Mutational analysis of a minibinder against a bacterial SH3 domain-containing protein

The starting design is an 86-residue helical minibinder, modelled against an SH3 domain-containing protein from Pseudomonadota. All structures and binding effects described here are computed predictions, not experimental findings.

Target sequence: MHYIFPDGTFVIATKSYQRFYDDPIVLKAGEAALPIGGKETDIEGWLWCRGDDGREGWVPESWLRQDGSRRIAIRDYNAIELSVASGDRLALIFSEGGYLFCRSREGETGWLPDGIMRLDAGN

Starting design: EEHLLGFDPTKDEFEAMAEFFLEGDTSNISDEVFEKVLSAPDDVLTILIFNALHFAKDKYGLTDEEIKELTPKILEKVKAIAAARQ

Predicted complex (target, then binder):
């Protein structure tokens, strides 16, 4: 489910997480993503896609419009995840399909699994 | 491993929550969701209220500023309801 958060919402990593994909799919609005299958979806509402440059990654289905057998990004998308250490605090921007889109203290943005994060109750 | 909010509400469940939060109407909210709302920690409840109001934004003619202003007021009311049911 897509959730939004009040400004100034933070999360804390409850354990370390090293991202698996260092160079995943990136799309600009209007670019095609080809759903290619071959992976079981662990999270409903995500598609494993290949971009025109051959990069692959999970893309939220709701961020794509249908165009025959292809999907077209309706806005800019980067599948990059963050890596975190336990106790790291990040700004929480939104949630999609069991993943959090966050900003690190260094200003980098990316995805993190929600199962390793907890809301910061105002420390 | 729990969801960040402790459960994953559907769109219909957020709409039912908005009817409760804004009108006091519980006719469309399930007992399970209602108990989760009443037992939620303050930070989780704040996010549930914020999202419910955003889902119902057009139905109730709410602005983003009104949602920000109402969210803490509704939190206070819901906490009072939960306390009264103890």
């Amino acid at each position: 489910m897509h959730y939004i958060f009040p400004d100034g919402t933070f999360v804390i990593a409850t354990k370390s997480y090293q991202r698996f994909y260092d160079d995943p799919i990136v799309l600009k609005a209007g670019e095609a993503a080809l759903p290619i299958g071959g992976k079981e979806t662990d999270i409903e509402g995500w598609l494993w896609c290949r971009g025109d440059d051959g990069r692959e990654g999970w893309v939220p289905e709701s961020w794509l419009r249908q165009d025959g057998s292809r999907r077209i990004a309706i806005r800019d998308y980067n599948a990059i995840e963050l890596s975190v250490a336990s106790g790291d605090r990040l700004a929480l921007i939104f949630s999609e399909g069991g993943y959090l889109f966050c900003r690190s203290r260094e200003g980098e943005t990316g995805w993190l699994p929600d199962g390793i994060m907890r809301l910061d109750a105002g420390n | 491993e729990e969801h960040l909010l402790g459960f994953d509400p559907t769109k219909d469940e957020f709409e039912a929550m908005a009817e409760f939060f804004l009108e006091g109407d519980t006719s469309n909210i399930s007992d399970e969701v209602f108990e989760k709302v009443l037992s939620a920690p303050d930070d989780v409840l704040t996010i549930l209220i914020f999202n419910a109001l955003h889902f119902a934004k057009d139905k109730y003619g709410l602005t983003d500023e009104e949602i920000k202003e109402l969210t803490p007021k509704i939190l206070e009311k819901v906490k009072a309801i939960a306390a009264a049911r103890q």

The binder sits along the target's N-terminal loop. In binder helix 3, Ile47, Phe50, His54 and Phe55 lie against target Met1, Ile4, Phe5 and Pro6, while Asn51 meets target Tyr3 and hydrogen-bonds to the backbone of target Ile4. Binder Leu5, Asp8, Pro9 and Phe14 also surround Tyr3, and binder Lys68 forms a salt bridge with target Asp7. Binder Leu4 reaches target Phe5 and the strand residues Leu100, Arg118 and Leu119. Each candidate mutates the working design, the best binder so far, and is compared with it.

1. His3Gln, in the binder's N-terminal loop, is paired with Val44Ile in helix 3. His3 grazes target Asp114, and Val44 grazes target Leu119. Our model suggests that the pair has little effect on recognition of the target. Gln3 and Ile44 make the same marginal contacts, as might be expected of mild substitutions at the rim. Neither is kept.

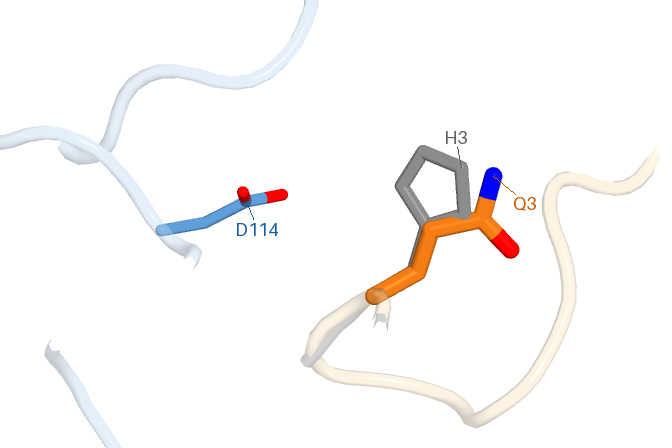
His3Gln beside target Asp114, with the old side chain in gray, the new one in orange and target residues in blue. Dashes in these pictures mark polar contacts in a single prediction; the discussion ignores those that don't recur across predictions.

2. His3Gln is now made alone, again replacing the histidine that brushes target Asp114. Its predicted annotation is roughly affinity-neutral. Gln3 has no lasting contact with the target, which suggests that the histidine contributes little. The working design is unchanged.

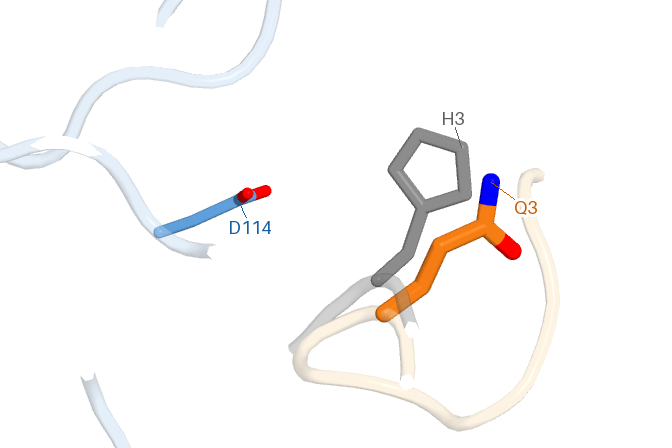
His3Gln with target Asp114.

3. Asp8His removes the binder loop's hydrogen bond to target Tyr3, and Asn51Tyr replaces the helix 3 residue that contacts Tyr3 and bonds to the target Ile4 backbone. Together they leave the predicted hold on the target far looser. No reliable binding arrangement emerges. A bulky tyrosine may not fit where the small amide meets the backbone, although either mutation could be responsible. Both are discarded.

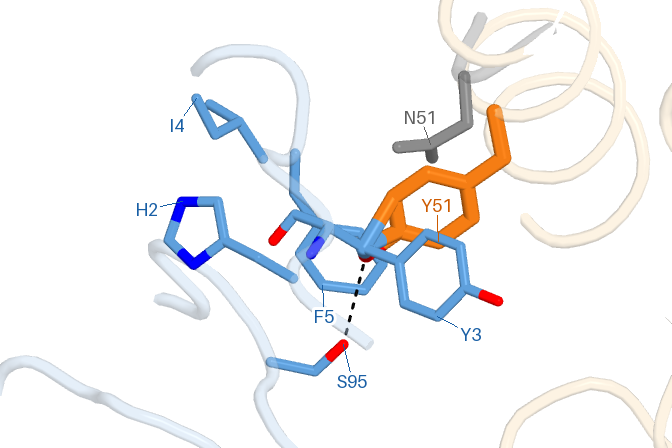
Asn51Tyr with target His2, Tyr3, Ile4, Phe5 and Ser95.

4. Leu5Gly strips away a loop side chain resting on target Tyr3, while Asn51His puts a ring in place of the amide bonded to target Ile4. One would expect this variant to bind much more weakly than the working design. Its placement is uncertain. Glycine offers no nonpolar cover and makes the loop more flexible, and histidine may not reproduce the asparagine's bonding geometry. The candidate is dropped.

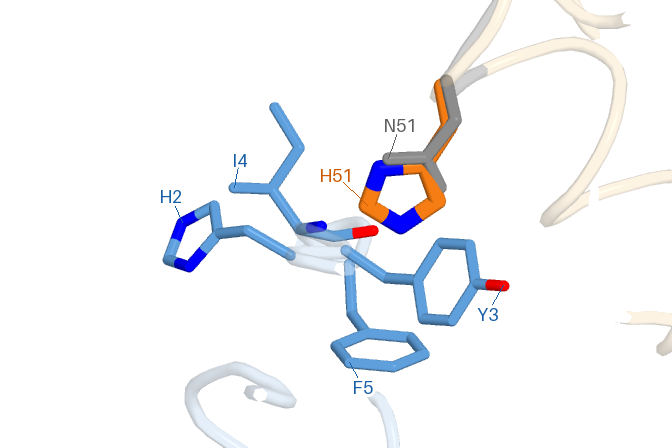
Asn51His, laid onto the earlier design's pose, with target His2, Tyr3, Ile4 and Phe5.

5. Ile47Val shortens a helix 3 residue lying against target Phe5 and Leu119, and Asn51Glu puts a charge at the contact with target Tyr3 and Ile4. The modelled grip loosens sharply. The complex again lacks a dependable pose, and the candidate is set aside. Glutamate cannot donate a hydrogen bond as asparagine can. Asn51 is the common factor in candidates 3 to 5, so it probably matters, though each carries a second mutation.

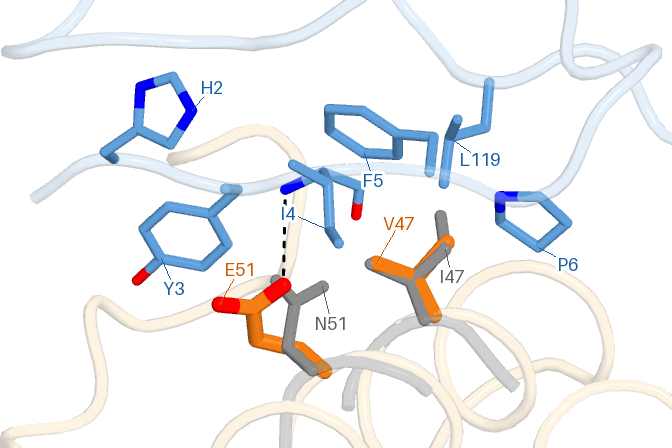
Asn51Glu and Ile47Val with target His2, Tyr3, Ile4, Phe5, Pro6 and Leu119.

6. Pro9Phe replaces a loop proline that rests on target Tyr3, and Val44Ile enlarges the residue at the edge of target Leu119. Against the target, the pair makes for a better predicted binder and enters the working design. Phe9 only skims target Met1 and Tyr3, and Ile44 still grazes Leu119. Elsewhere, binder Leu4 trades target Phe5 for Val11 and Met117, binder Leu5 picks up Phe5, and binder Asp8 loses its bond to Tyr3. The gain may come from this resettling of the loop against nonpolar surface, but neither mutation is isolated.

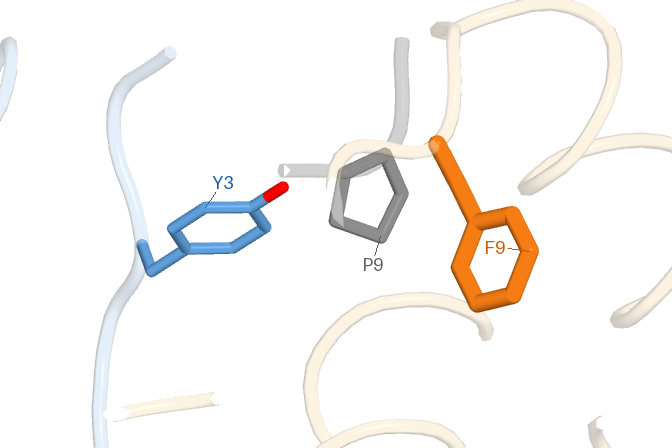
Pro9Phe with target Tyr3.

7. Ile44Ala trims the helix 3 side chain that lightly touches target Leu119. Our model suggests that this hinders recognition. Ala44 falls out of contact, and binder Leu5, Phe7 and Lys11 lose their hold on target Phe5, Tyr3 and Met1, respectively. New hydrogen bonds to Tyr3 from binder Asp8 and the Phe9 backbone, and closer contact between binder Asn51 and target Ile4, do not compensate. A branched side chain at position 44 may help support the neighbouring loop. Ile44 stays.

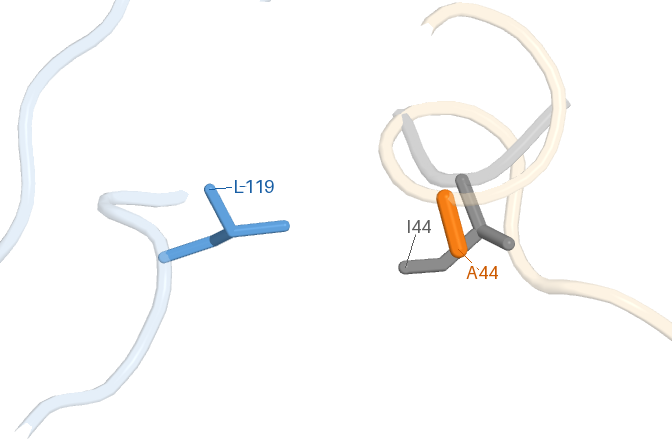
Ile44Ala with target Leu119.

8. Leu5Glu charges a loop position that covers target Tyr3 and Phe5, and Thr10Ile alters a loop residue that just reaches target Met1. The pair is predicted to be strongly affinity-reducing. The model cannot place the binder with confidence. Burying a carboxylate against aromatic rings is a plausible cause, and would fit the loss seen when glycine replaces this leucine, but Thr10Ile may share the blame. Neither is retained.

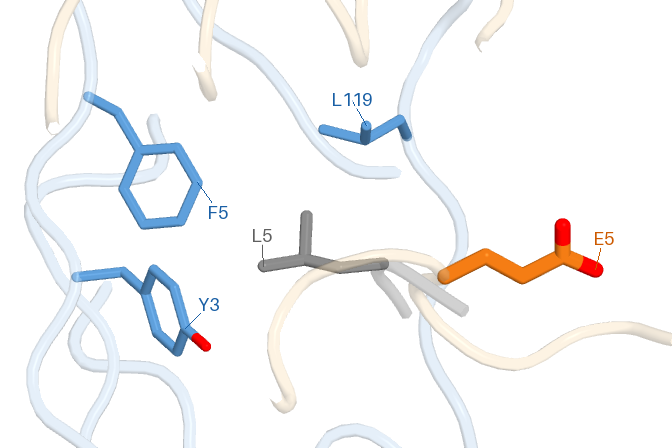
Leu5Glu with target Tyr3, Phe5 and Leu119.

9. Glu2Ser and His3Gln change the binder's N-terminal loop, where Glu2 skirts target Asp114 and Gly115 and His3 brushes Asp114. They leave the predicted hold tighter, and both are carried forward. Ser2 remains lightly in touch with Asp114, while Gln3 settles against Asp114 and Gly115 and forms a backbone hydrogen bond with the aspartate. Removing a negative charge near Asp114 may let the loop approach. His3Gln alone has little effect in the starting design, which points to the serine or the combination.

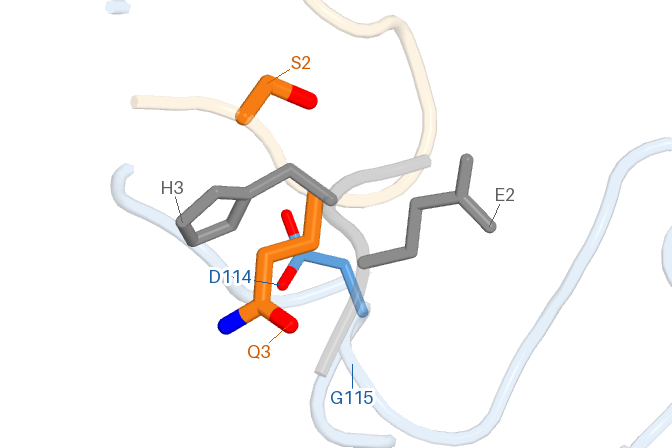
His3Gln and Glu2Ser with target Asp114 and Gly115.

10. Phe50Leu changes the helix 3 residue that lies across target Ile4, Phe5 and Pro6. One would expect this variant to bind more tightly, and it becomes the working design. Leu50 keeps the same partners, although binder Phe14 loses target Met1 and binder Ile47 loses target Leu119. The contacts do not explain the gain; the smaller aliphatic side chain may simply fit this nonpolar stretch more comfortably.

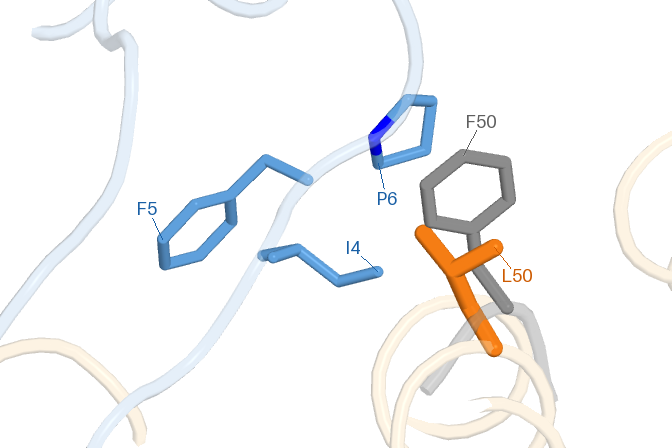
Phe50Leu with target Ile4, Phe5 and Pro6.

11. Asp31Pro alters a helix 2 residue that has no persistent contact with the target. The predicted grip neither tightens nor loosens appreciably. Pro31 is likewise out of contact, which probably accounts for the indifference. The working design keeps Asp31.

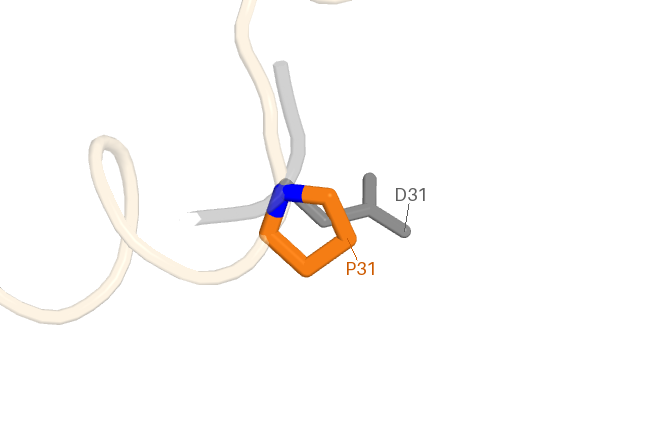
Asp31Pro, with no target residue close enough to be drawn.

12. Glu1Trp replaces the terminal residue, which grazes target Asp114. Gln3Glu charges the residue that has a backbone hydrogen bond with Asp114 and rests on target Gly115. The pair makes for a worse predicted binder and is rejected. Trp1 finds no stable partner, while Glu3 keeps the bond and lies against both Asp114 and Gly115. Repulsion between Glu3 and the aspartate is a likely cost, though the tryptophan's effect cannot be separated.

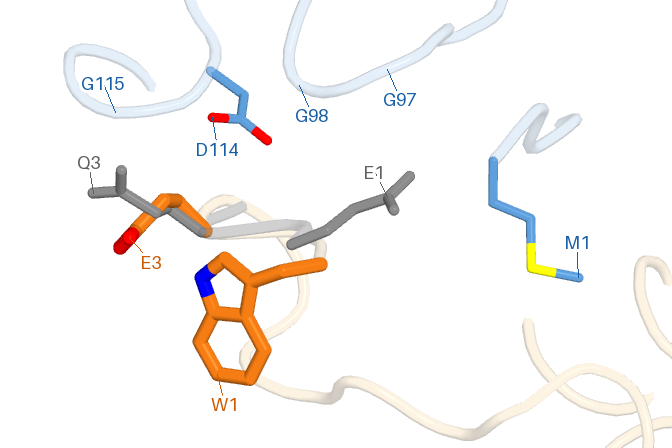
Gln3Glu and Glu1Trp with target Met1, Gly97, Gly98, Asp114 and Gly115.

13. Glu1Asp shortens the terminal residue near target Asp114, and Leu50Arg replaces the leucine covering target Ile4, Phe5 and Pro6. Our model suggests that these mutations severely hinder recognition. No credible pose results. The arginine is the likelier cause, since it brings a long, charged side chain to a patch that accepts both phenylalanine and leucine, but it is not tested alone. Both mutations are dropped.

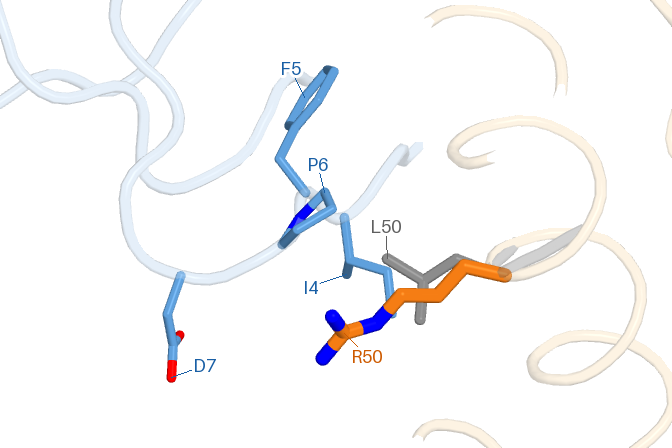
Leu50Arg with target Ile4, Phe5, Pro6 and Asp7.

14. Thr10Ile is made on its own, at the loop position that lightly contacts target Met1. The predicted annotation is affinity-reducing. Ile10 does not stay in contact, and Met1 exchanges binder Lys11 for binder Phe14. The threonine's hydroxyl may help shape the loop leading into helix 1. The loss is milder than in candidate 8, consistent with an added cost from Leu5Glu there. Thr10 is retained.

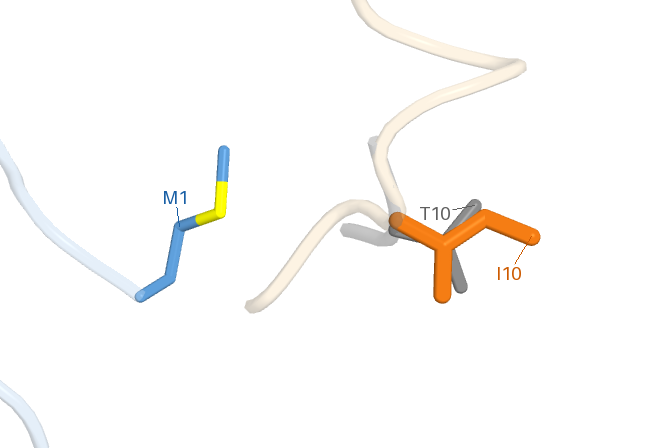
Thr10Ile with target Met1.

15. Gln3Asn shortens the loop residue engaged with target Asp114 and Gly115, and Asp43Asn neutralizes a helix 3 residue at the fringe of target Leu119. They leave the modelled hold tighter, and both join the working design. Asn3 loses the backbone hydrogen bond and merely brushes Asp114, while Asn43 still grazes Leu119, so the contacts offer no explanation. Shedding a charge beside a nonpolar residue could help, but the credit cannot be assigned.

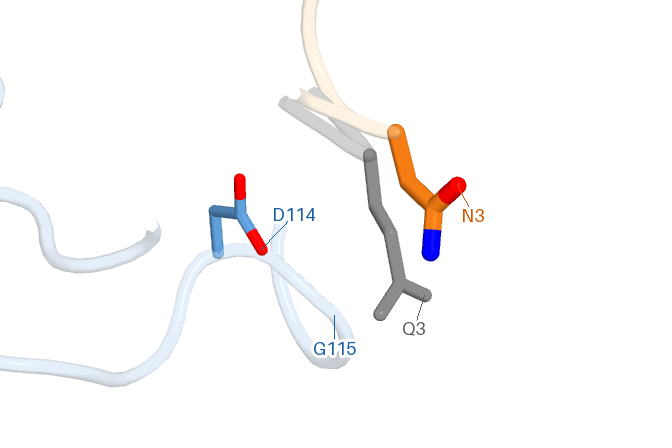
Gln3Asn with target Asp114 and Gly115.

16. Phe9Ser replaces the loop aromatic that skims target Met1 and Tyr3, and Phe14Leu replaces the helix 1 aromatic resting on Tyr3. One would expect this variant to bind far more weakly. Ser9 makes a backbone hydrogen bond with Tyr3, binder Asp8 regains its bond to that residue, and Leu14 turns to Met1. Meanwhile, binder Leu5 loses target Phe5 and binder Phe7 loses Tyr3. As in candidate 7, added hydrogen bonds appear to be a poor exchange for nonpolar packing. Neither mutation is kept.

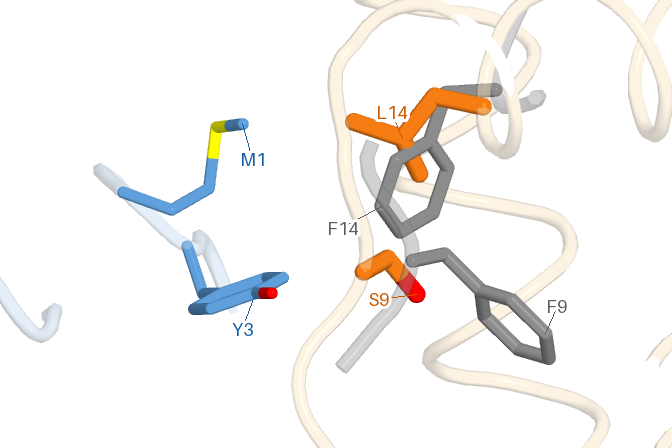
Phe14Leu and Phe9Ser with target Met1 and Tyr3.

The best design overall is candidate 15, which carries Glu2Ser, His3Asn, Pro9Phe, Asp43Asn, Val44Ile and Phe50Leu. It is predicted to bind far better than the starting design, with a confidently modelled interface.

Final design: ESNLLGFDFTKDEFEAMAEFFLEGDTSNISDEVFEKVLSAPDNILTILILNALHFAKDKYGLTDEEIKELTPKILEKVKAIAAARQ

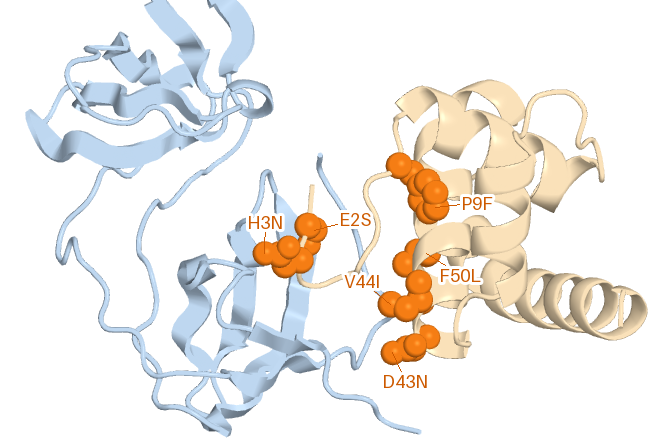
The whole final complex, with the target in pale blue, the binder in pale orange and side chains that differ from the start as orange spheres.

The predictions favor a binder that wraps the target's N-terminal loop in nonpolar side chains. Binder Leu5, Phe7 and Phe14 enclose target Tyr3, with Phe9 nearby, while Leu5, Ile47 and Leu50 cover target Phe5. At position 50, which also meets target Ile4 and Pro6, leucine is preferred to phenylalanine. Binder Leu4 extends the interface to target Leu100, Met117, Arg118 and Leu119, and position 44 does better with isoleucine than alanine. Binder His54 lies against target Ile4, and Lys11 and Phe55 against target Met1.

The favored polar contacts are the small amide of binder Asn51 against the target Ile4 backbone, binder Lys68 paired with target Asp7, and binder Ser2 bonded to target Asp114. Neutral polar residues appear to suit positions 2, 3 and 43. The predictions argue against isoleucine at position 10 and, on the less direct evidence of paired mutations, against replacing Asn51, putting glycine or a charge at position 5, charging position 50, placing acids at positions 2 and 3, or removing the aromatics at 9 and 14 together.